Engineer: What surface does the binder cover on this target, the protein translation factor SUI1 homolog?

Analyst: A patch of strands and loops with a helix alongside, where positively charged side chains mix with polar and hydrophobic ones. All structures and binding effects here are computed, not measured.

Engineer: The target sequence is: MADICTICGLPRDICTCGAMSKEEQKIIIYTQIGRFKKKITIISGLDPKQVDLRDLQKTLKMRLACGGTVKKDEIWLQGEHKEKVRHILVEEGFKKESIEVR

The starting design, a 74-residue minibinder, is: SFEPEYYKNAIDLLDALLIDLDLLEEEEEEEEERILRRAARHMRRMRGPEEALERMRRNPEYYRRFRRYIEELA

A model of the two together, with the target as the first chain:
Amino acid sequence: MADICTICGLPRDICTCGAMSKEEQKIIIYTQIGRFKKKITIISGLDPKQVDLRDLQKTLKMRLACGGTVKKDEIWLQGEHKEKVRHILVEEGFKKESIEVR
Amino acid sequence: SFEPEYYKNAIDLLDALLIDLDLLEEEEEEEEERILRRAARHMRRMRGPEEALERMRRNPEYYRRFRRYIEELA
């Protein structure tokens, strides 16, 4: 019995998901809650060799009107902005398939 | 850990400081004081902290909690 790919529904013998999933970057957007009961949005998985993190975080801070910083190749933003960040990243040229909002 | 030497301007330093302070547990008062003292030393070497301090003043939670720090740098 042939295995079925759970992503595309095709038998694995003819499935091309592996050949088409050459993602060089997986971006994860999530939040944490600080002690002042304020959420912090975190953008993880960015490659500093392909992305100018300082420029990206300045763009995000400007468009979201929030504070933020770069920490260890991640961008940390004050407030809850997961969906807005996803939209901005797509506008900046990131592939929607490369972004996971958690 | 908080490393203020990574930041080249007062606004970015203060943004990083506020995020780290927000994530500390309430019992970590000694760590809070240590981070504030280190940030103050580095910020005094920087030009123009006024916009960053104004951001703290406009947020009542930060101003109420960190008023002494804000007054020391002003």

Each design mutates the best binder so far, which is the reference. What is the binding consequence of p.Leu23Val with p.Arg55Phe?

Analyst: Reduced binding is predicted. The mutations shorten a side chain in the binder's first helix and remove a charge from its third. Neither this design nor the start has a reliable pose, so contacts cannot explain the difference. The start remains the reference.

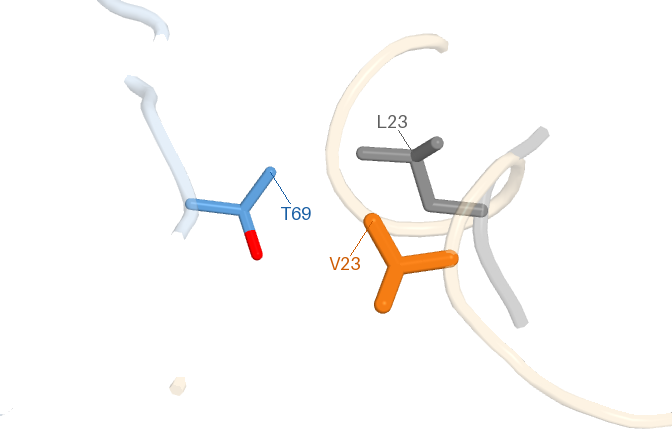
Binder p.Leu23Val near target Thr69, with the old binder laid onto the new pose, the old side chain gray, the new one orange and the target blue. Dashes in these pictures mark polar contacts in a single prediction; the discussion ignores those that don't recur across predictions.

Engineer: How does p.Leu18Val with p.Asp22Leu, both in the first helix, compare?

Analyst: It is predicted to bind far more tightly, and becomes the reference. A credible pose appears. Binder Val18 rests against target Gln78, while Leu22 makes a backbone-to-backbone hydrogen bond with target Arg35 and nestles against Arg35, Lys38 and Ile40. Leucine plausibly suits isoleucine and the carbon stems of those basic side chains, though either mutation could drive the gain.

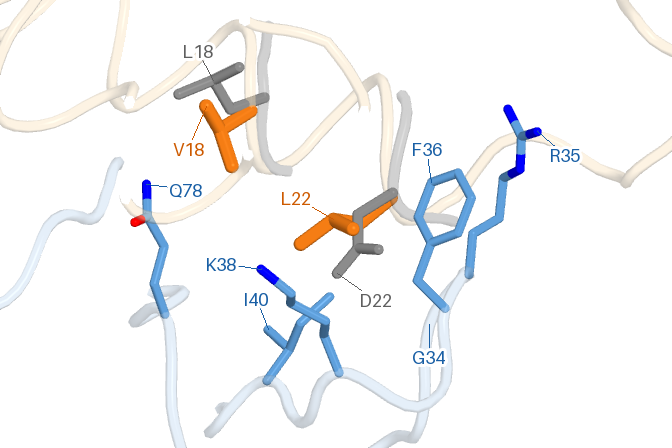
Binder p.Asp22Leu and p.Leu18Val with target Arg35, Lys38, Ile40 and Gln78.

Engineer: Is p.Leu22Asn with p.Arg55Tyr and p.Asn59Ala a stronger binder, a weaker one, or no change?

Analyst: A much weaker binder, by prediction. Binder Asn22 keeps the backbone bond and adds hydrogen bonds to the backbone of target Phe36 and Lys38, but gives up leucine's packing, including on Ile40. Tyr55 loses arginine's bond to the target Cys66 backbone, and Ala59, in a loop, loses the bond to Lys38. The new polar contacts apparently fail to cover these losses.

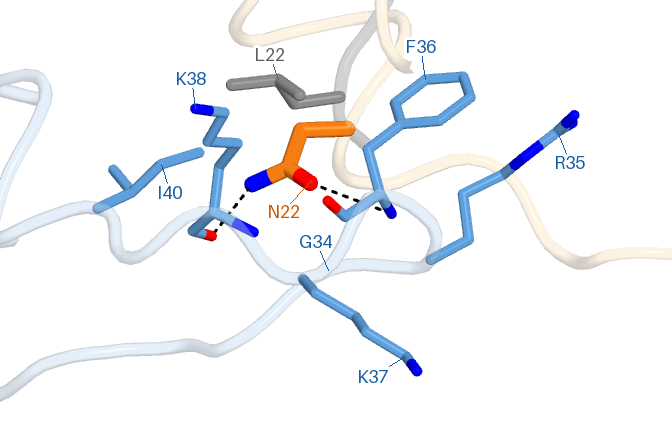
Binder p.Leu22Asn with target Gly34, Arg35, Phe36, Lys38 and Ile40.

Engineer: What follows from p.Tyr7Ser with p.Asp15Thr?

Analyst: Sharply reduced binding in the model, with no dependable pose. Binder Tyr7, in a loop, only grazes target Thr69. Asp15, in the first helix, forms a salt bridge with target Lys61, sits against Gly67 and Gly68, and hydrogen-bonds to Gly68 and Gln78. Threonine cannot supply that charge, making it the likelier cause.

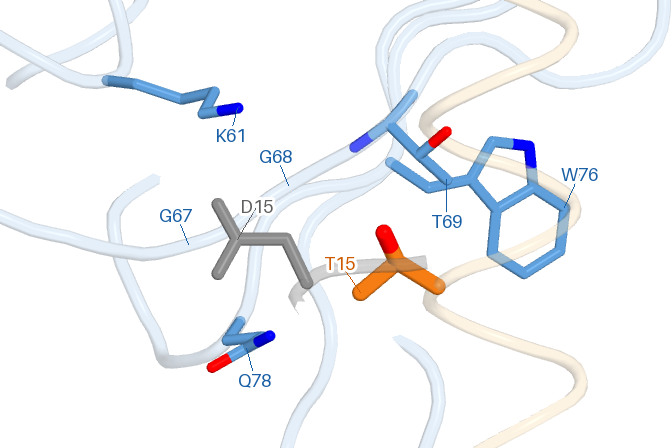
Binder p.Asp15Thr, laid onto the earlier pose, with target Lys61, Gly67, Gly68 and Gln78.

Engineer: How does p.Glu27Gly with p.Arg44Leu and p.Leu53Ile compare with the reference?

Analyst: It is expected to bind more tightly, and all three carry forward. These positions, in a loop and the second and third helices, make no lasting target contact before or after. Binder Arg55 and Arg58 even lose hydrogen bonds to the target, so the contacts leave the gain unexplained.

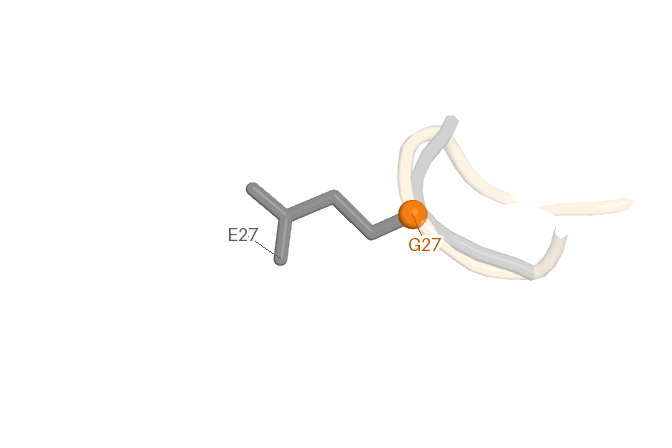
Binder p.Glu27Gly, with no target residue near enough to draw.

Engineer: Stronger, weaker or unchanged for p.Glu32Leu, p.Asn59Gln and p.Tyr69Ile?

Analyst: A weaker binder is predicted. In the binder's second helix, Leu32 forfeits glutamate's salt bridge with target Arg35, and Leu22 also slips off that arginine. Gln59 gains a hydrogen bond to target Lys38, while position 69, in the fourth helix, stays clear of the target. The looser hold on Arg35 may contribute.

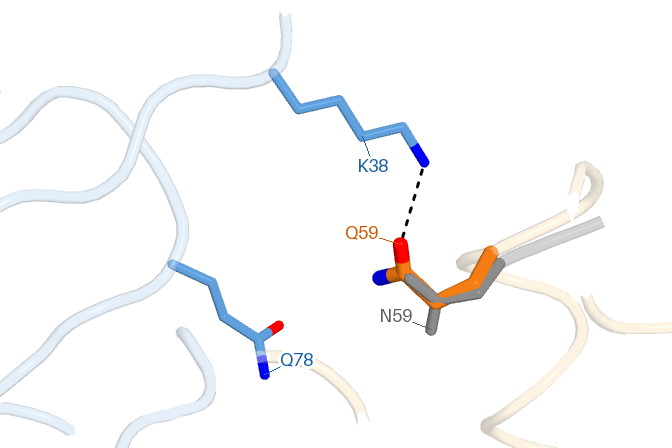
Binder p.Asn59Gln with target Lys38 and Gln78.

Engineer: What do p.Ile19Trp, p.Leu24Glu and p.Arg58Glu do to binding?

Analyst: They greatly reduce predicted binding, and the pose becomes uncertain. Binder Ile19, in the first helix, fits among target Ile40, Thr69, Trp76 and Gln78, where tryptophan may be too bulky. Leu24 and Arg58 only brush target Arg35 and Lys38 respectively, but their new charges could also matter.

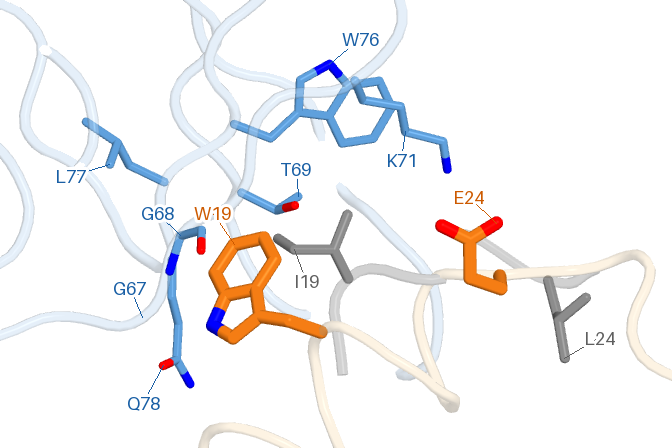
Binder p.Ile19Trp and p.Leu24Glu, with target Thr69, Lys71, Trp76 and Gln78.

Engineer: How does the design with p.Ala16Ser, p.Leu22Phe and p.Leu24Val bind?

Analyst: Far more weakly than the reference, in the model. Binder Ser16, in the first helix, stays against target Thr69 and adds a hydrogen bond to Lys71. Val24 remains peripheral. Phe22 keeps the backbone bond but trades packing on target Arg35 and Ile40 for Phe36. Binder Val18 and Ile19 lose contacts too, suggesting the ring may unseat the helix.

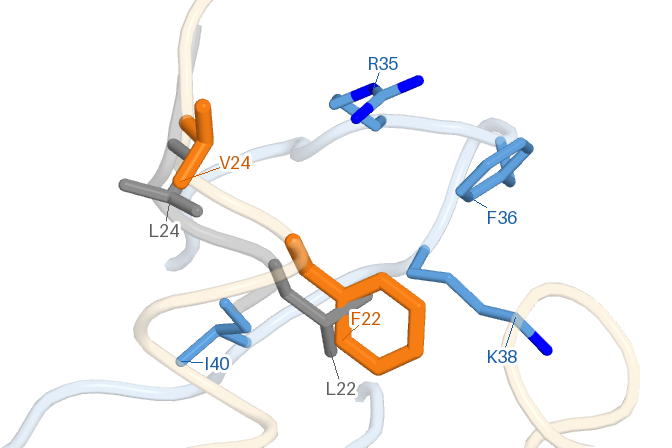
Binder p.Leu22Phe and p.Leu24Val with target Arg35, Phe36, Lys38 and Ile40.

Engineer: Where would you place p.His42Arg with p.Asn59Gln and p.Arg65Gly?

Analyst: Among the much weaker binders, as computed. Positions 42 and 65, in the second and fourth helices, hold no target residue either way, and Gln59 loses asparagine's faint touch on target Lys38. Despite some new contacts, binder Asp15 loses its bond to target Gly68, Ile19 leaves Ile40, and Glu61 leaves Phe36. Glycine could destabilise its helix, but the cause is unresolved.

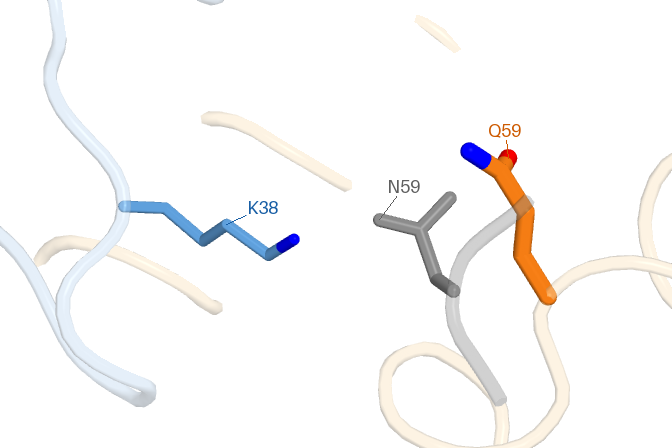
Binder p.Asn59Gln with target Lys38.

Engineer: What is the consequence of p.Leu14Ala, p.Asp20Glu and p.Ala74Gln?

Analyst: Enhanced binding is predicted, making this the reference. In the binder's first helix, Glu20 keeps aspartate's salt bridge with target Lys71. Position 14 in that helix and position 74 at the chain's end have no stable target contact. Glutamate favors helices more than aspartate does, which may help, but the contacts show no clear reason.

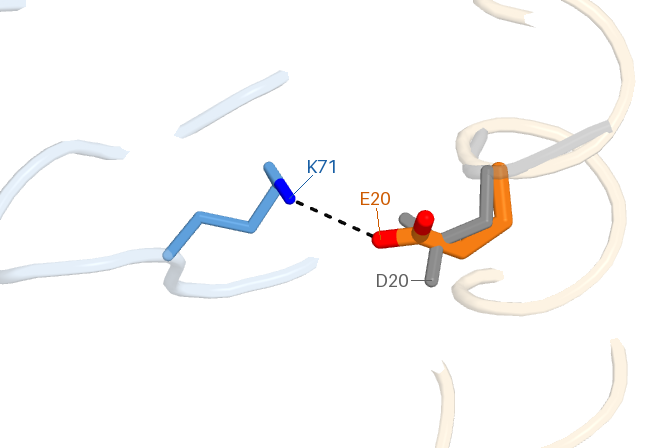
Binder p.Asp20Glu with target Lys71.

Engineer: How does p.Val18Asp with p.Leu21Arg measure up?

Analyst: It is modelled to bind far more weakly. Binder Asp18 retains little of valine's contact with target Gln78. Arg21, also in the first helix, gains a backbone hydrogen bond to target Arg35, which leucine hardly reaches. Meanwhile binder Asp15 loses its hold on target Gly68 and Gln78, perhaps disturbed by a second negative charge one turn away.

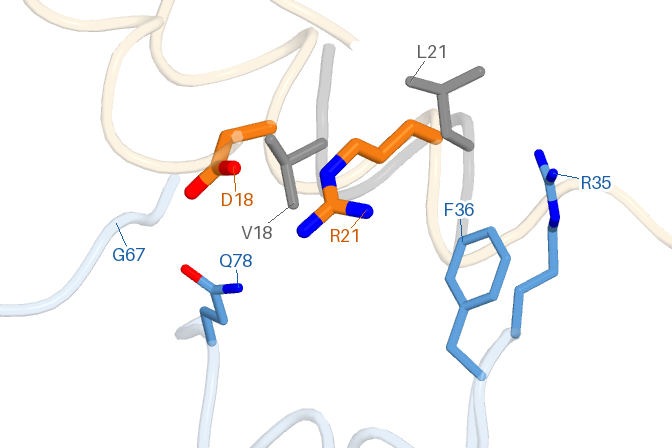
Binder p.Leu21Arg and p.Val18Asp with target Arg35, Phe36, Gly67 and Gln78.

Engineer: Which way does p.Ile19Val with p.Leu22Trp go?

Analyst: Toward weaker predicted binding. Binder Val19 keeps target Thr69 and Trp76 but no longer reaches Ile40 or Gln78. Trp22 touches both of those, along with Lys38, and keeps its backbone bond, but stops packing against Arg35. Extra bulk at one position seemingly does not replace a close fit at the other.

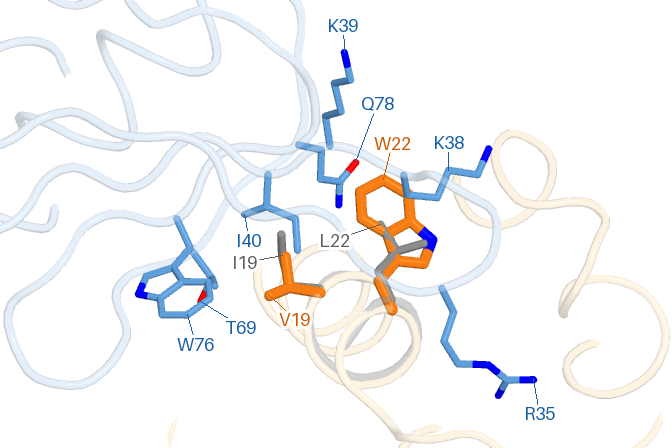
Binder p.Leu22Trp and p.Ile19Val with target Arg35, Lys38, Ile40, Thr69, Trp76 and Gln78.

Engineer: What is the effect of p.Asn9Ser with p.Val18Ile?

Analyst: Essentially unaltered binding is predicted, so the reference stays. Binder Ile18 leans on target Gln78 as valine does. In the opening loop, Ser9 drops a marginal contact with target Arg54, and binder Lys8 no longer sits near that like charge, with no evident benefit.

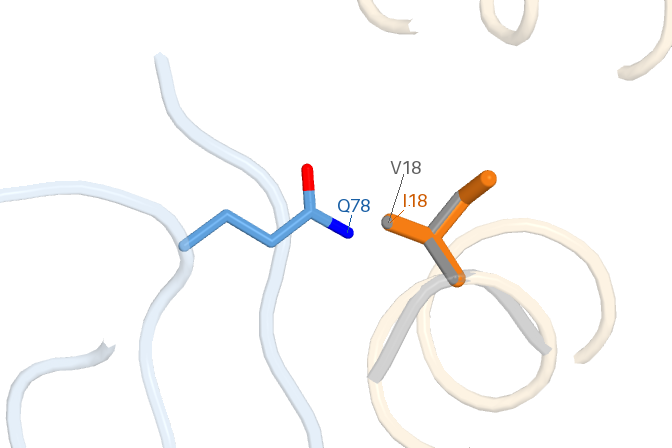
Binder p.Val18Ile with target Gln78.

Engineer: How does p.Leu22Asp with p.Asn59Glu and p.Glu61Met compare?

Analyst: It is expected to bind more weakly. Binder Asp22 and Glu59 both form salt bridges with target Lys38, while Met61, in a loop, loses that bridge but stays against Phe36. Asp22 keeps the backbone bond, yet target Ile40 loses contact with binder positions 19 and 22, and Gln78 with 15 and 18. Charge pairing seems a poor substitute for that fit.

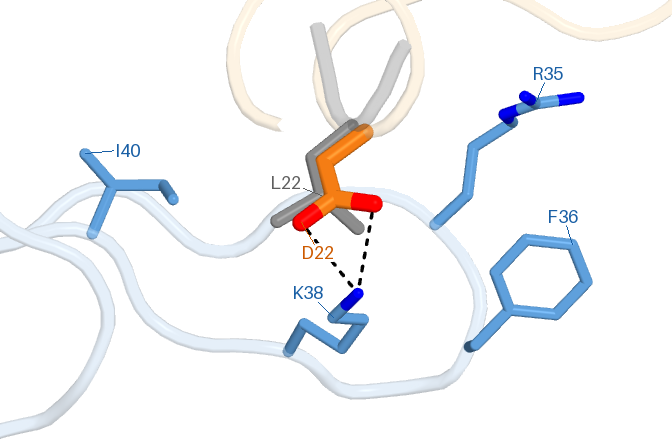
Binder p.Leu22Asp with target Arg35, Phe36, Lys38 and Ile40.

Engineer: Stronger, weaker or no change for p.Lys8Ala, p.Glu32Met and p.Arg58Glu?

Analyst: No real change is predicted, and none is kept. Binder Ala8 removes a positive charge near target Arg54, Met32 loses the Arg35 salt bridge, and Glu58, in the third helix, swaps glancing contacts for a backbone hydrogen bond to target Lys38. Effects may cancel, but the Arg35 bridge appears dispensable here.

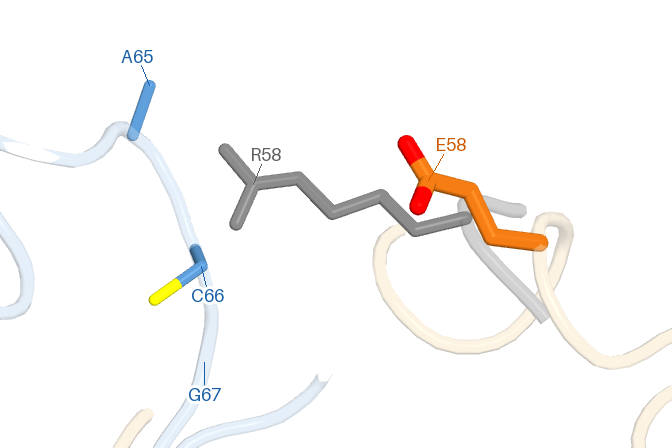
Binder p.Arg58Glu with target Ala65, Cys66 and Gly67.

Engineer: What happens to binding with p.Val18Gln and p.Tyr62Leu?

Analyst: It is about unaltered in the model, and the reference stands. Binder Gln18 still meets target Gln78, and Leu62, in a loop, still covers Phe36. New hydrogen bonds to target Arg35 and Gln78 may offset the loss of Leu22's packing on Arg35 and Glu61's bridge to Lys38. Both mutated positions seem fairly tolerant.

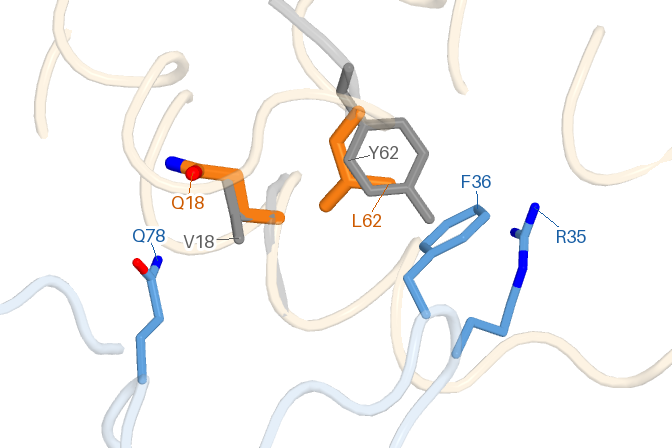
Binder p.Tyr62Leu and p.Val18Gln with target Arg35, Phe36 and Gln78.

Engineer: How does the design with p.Asp12Leu, p.Leu24Glu and p.Glu61Asp fare?

Analyst: It is predicted to bind far more weakly, without a trustworthy pose. Binder Asp12, in the first helix, bridges target Arg54 and Lys61, which leucine cannot do. Aspartate at binder position 61 has less reach toward target Phe36 and Lys38. Glu24 also features in the Trp19 design that loses its pose, so the blame cannot go to Leu12 alone.

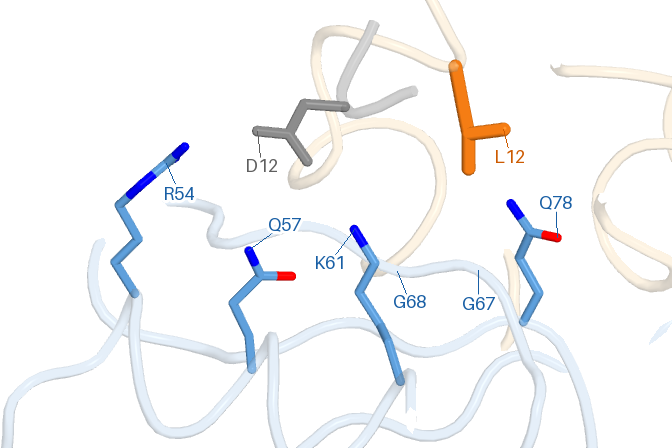
Binder p.Asp12Leu, laid onto the earlier pose, with target Arg54, Gln57 and Lys61.

Engineer: Where does p.Leu24Thr with p.Tyr62Phe fall?

Analyst: Under no appreciable predicted change, so neither carries forward. Binder Thr24, in the loop after the first helix, gains a hydrogen bond to target Arg35 as Leu22 loses its packing there. Phe62 still lies against target Phe36, suggesting tyrosine's hydroxyl adds little.

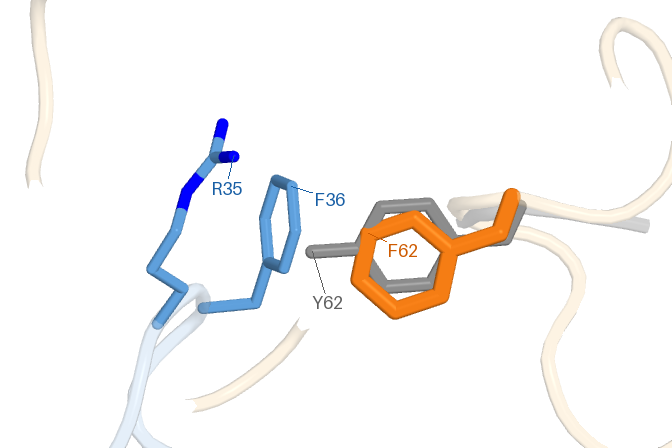
Binder p.Tyr62Phe with target Arg35 and Phe36.

Engineer: What is the consequence of p.Val18Ile with p.Pro49Tyr?

Analyst: Computed binding is about the same, and the reference holds. Binder Ile18 again preserves the contact with target Gln78, and position 49, in the third helix, stays off the target with either side chain.

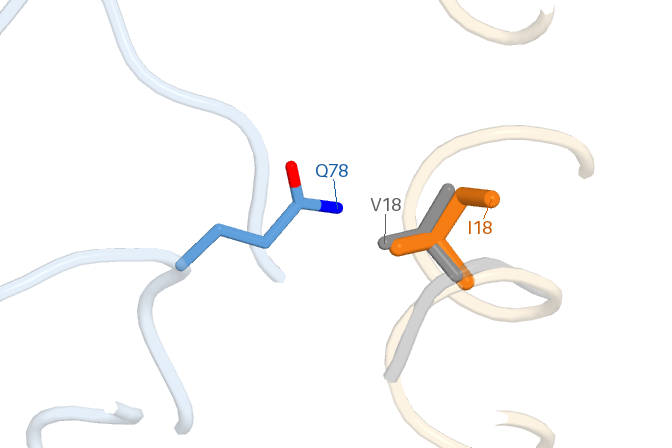
Binder p.Val18Ile beside target Gln78.

Engineer: Which design is best overall?

Analyst: The one carrying p.Leu14Ala, p.Leu18Val, p.Asp20Glu, p.Asp22Leu, p.Glu27Gly, p.Arg44Leu, p.Leu53Ile and p.Ala74Gln. It is predicted to bind far more tightly than the start, with a confidently modelled interface. Its sequence is: SFEPEYYKNAIDLADALVIELLLLEEGEEEEEERILRRAARHMLRMRGPEEAIERMRRNPEYYRRFRRYIEELQ

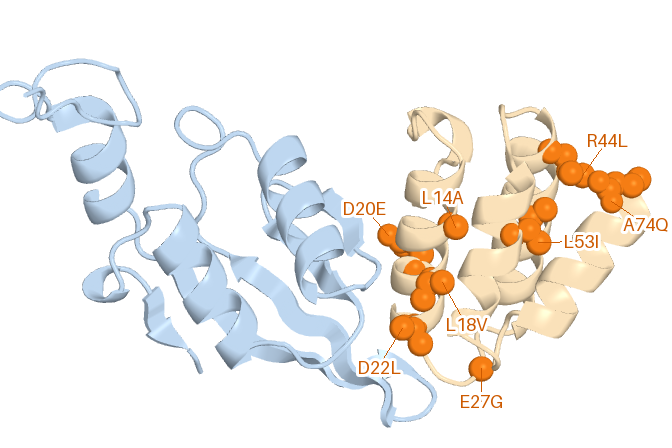
The final complex, with the target pale blue, the binder pale orange and side chains that differ from the start as orange spheres.

Engineer: What does this target want from a binder?

Analyst: The predictions favor a first helix with a hydrophobic centre flanked by acids. Binder Ile19, Leu22 and Leu23 cover target Ile40, with Ile19 and Leu23 also meeting Trp76, and Leu22 bonding to the Arg35 backbone. Ala16 sits on target Thr69. Binder Asp12 pairs with target Arg54 and Lys61, Asp15 with Lys61 and the Gly68 backbone, and Glu20 with Lys71.

Binder position 18 accepts valine, isoleucine or glutamine against target Gln78. From a loop, binder Glu61 pairs with target Lys38, and tyrosine, phenylalanine or leucine at 62 covers Phe36.

The predictions disfavor removing the acids at binder positions 12 and 15, adding acids at 18 or 24, resizing Ile19, and replacing Leu22 with aromatic or polar residues. Since the mutations come in groups, these are inferences, but extra hydrogen bonds and salt bridges repeatedly fail to make up for disturbed central packing.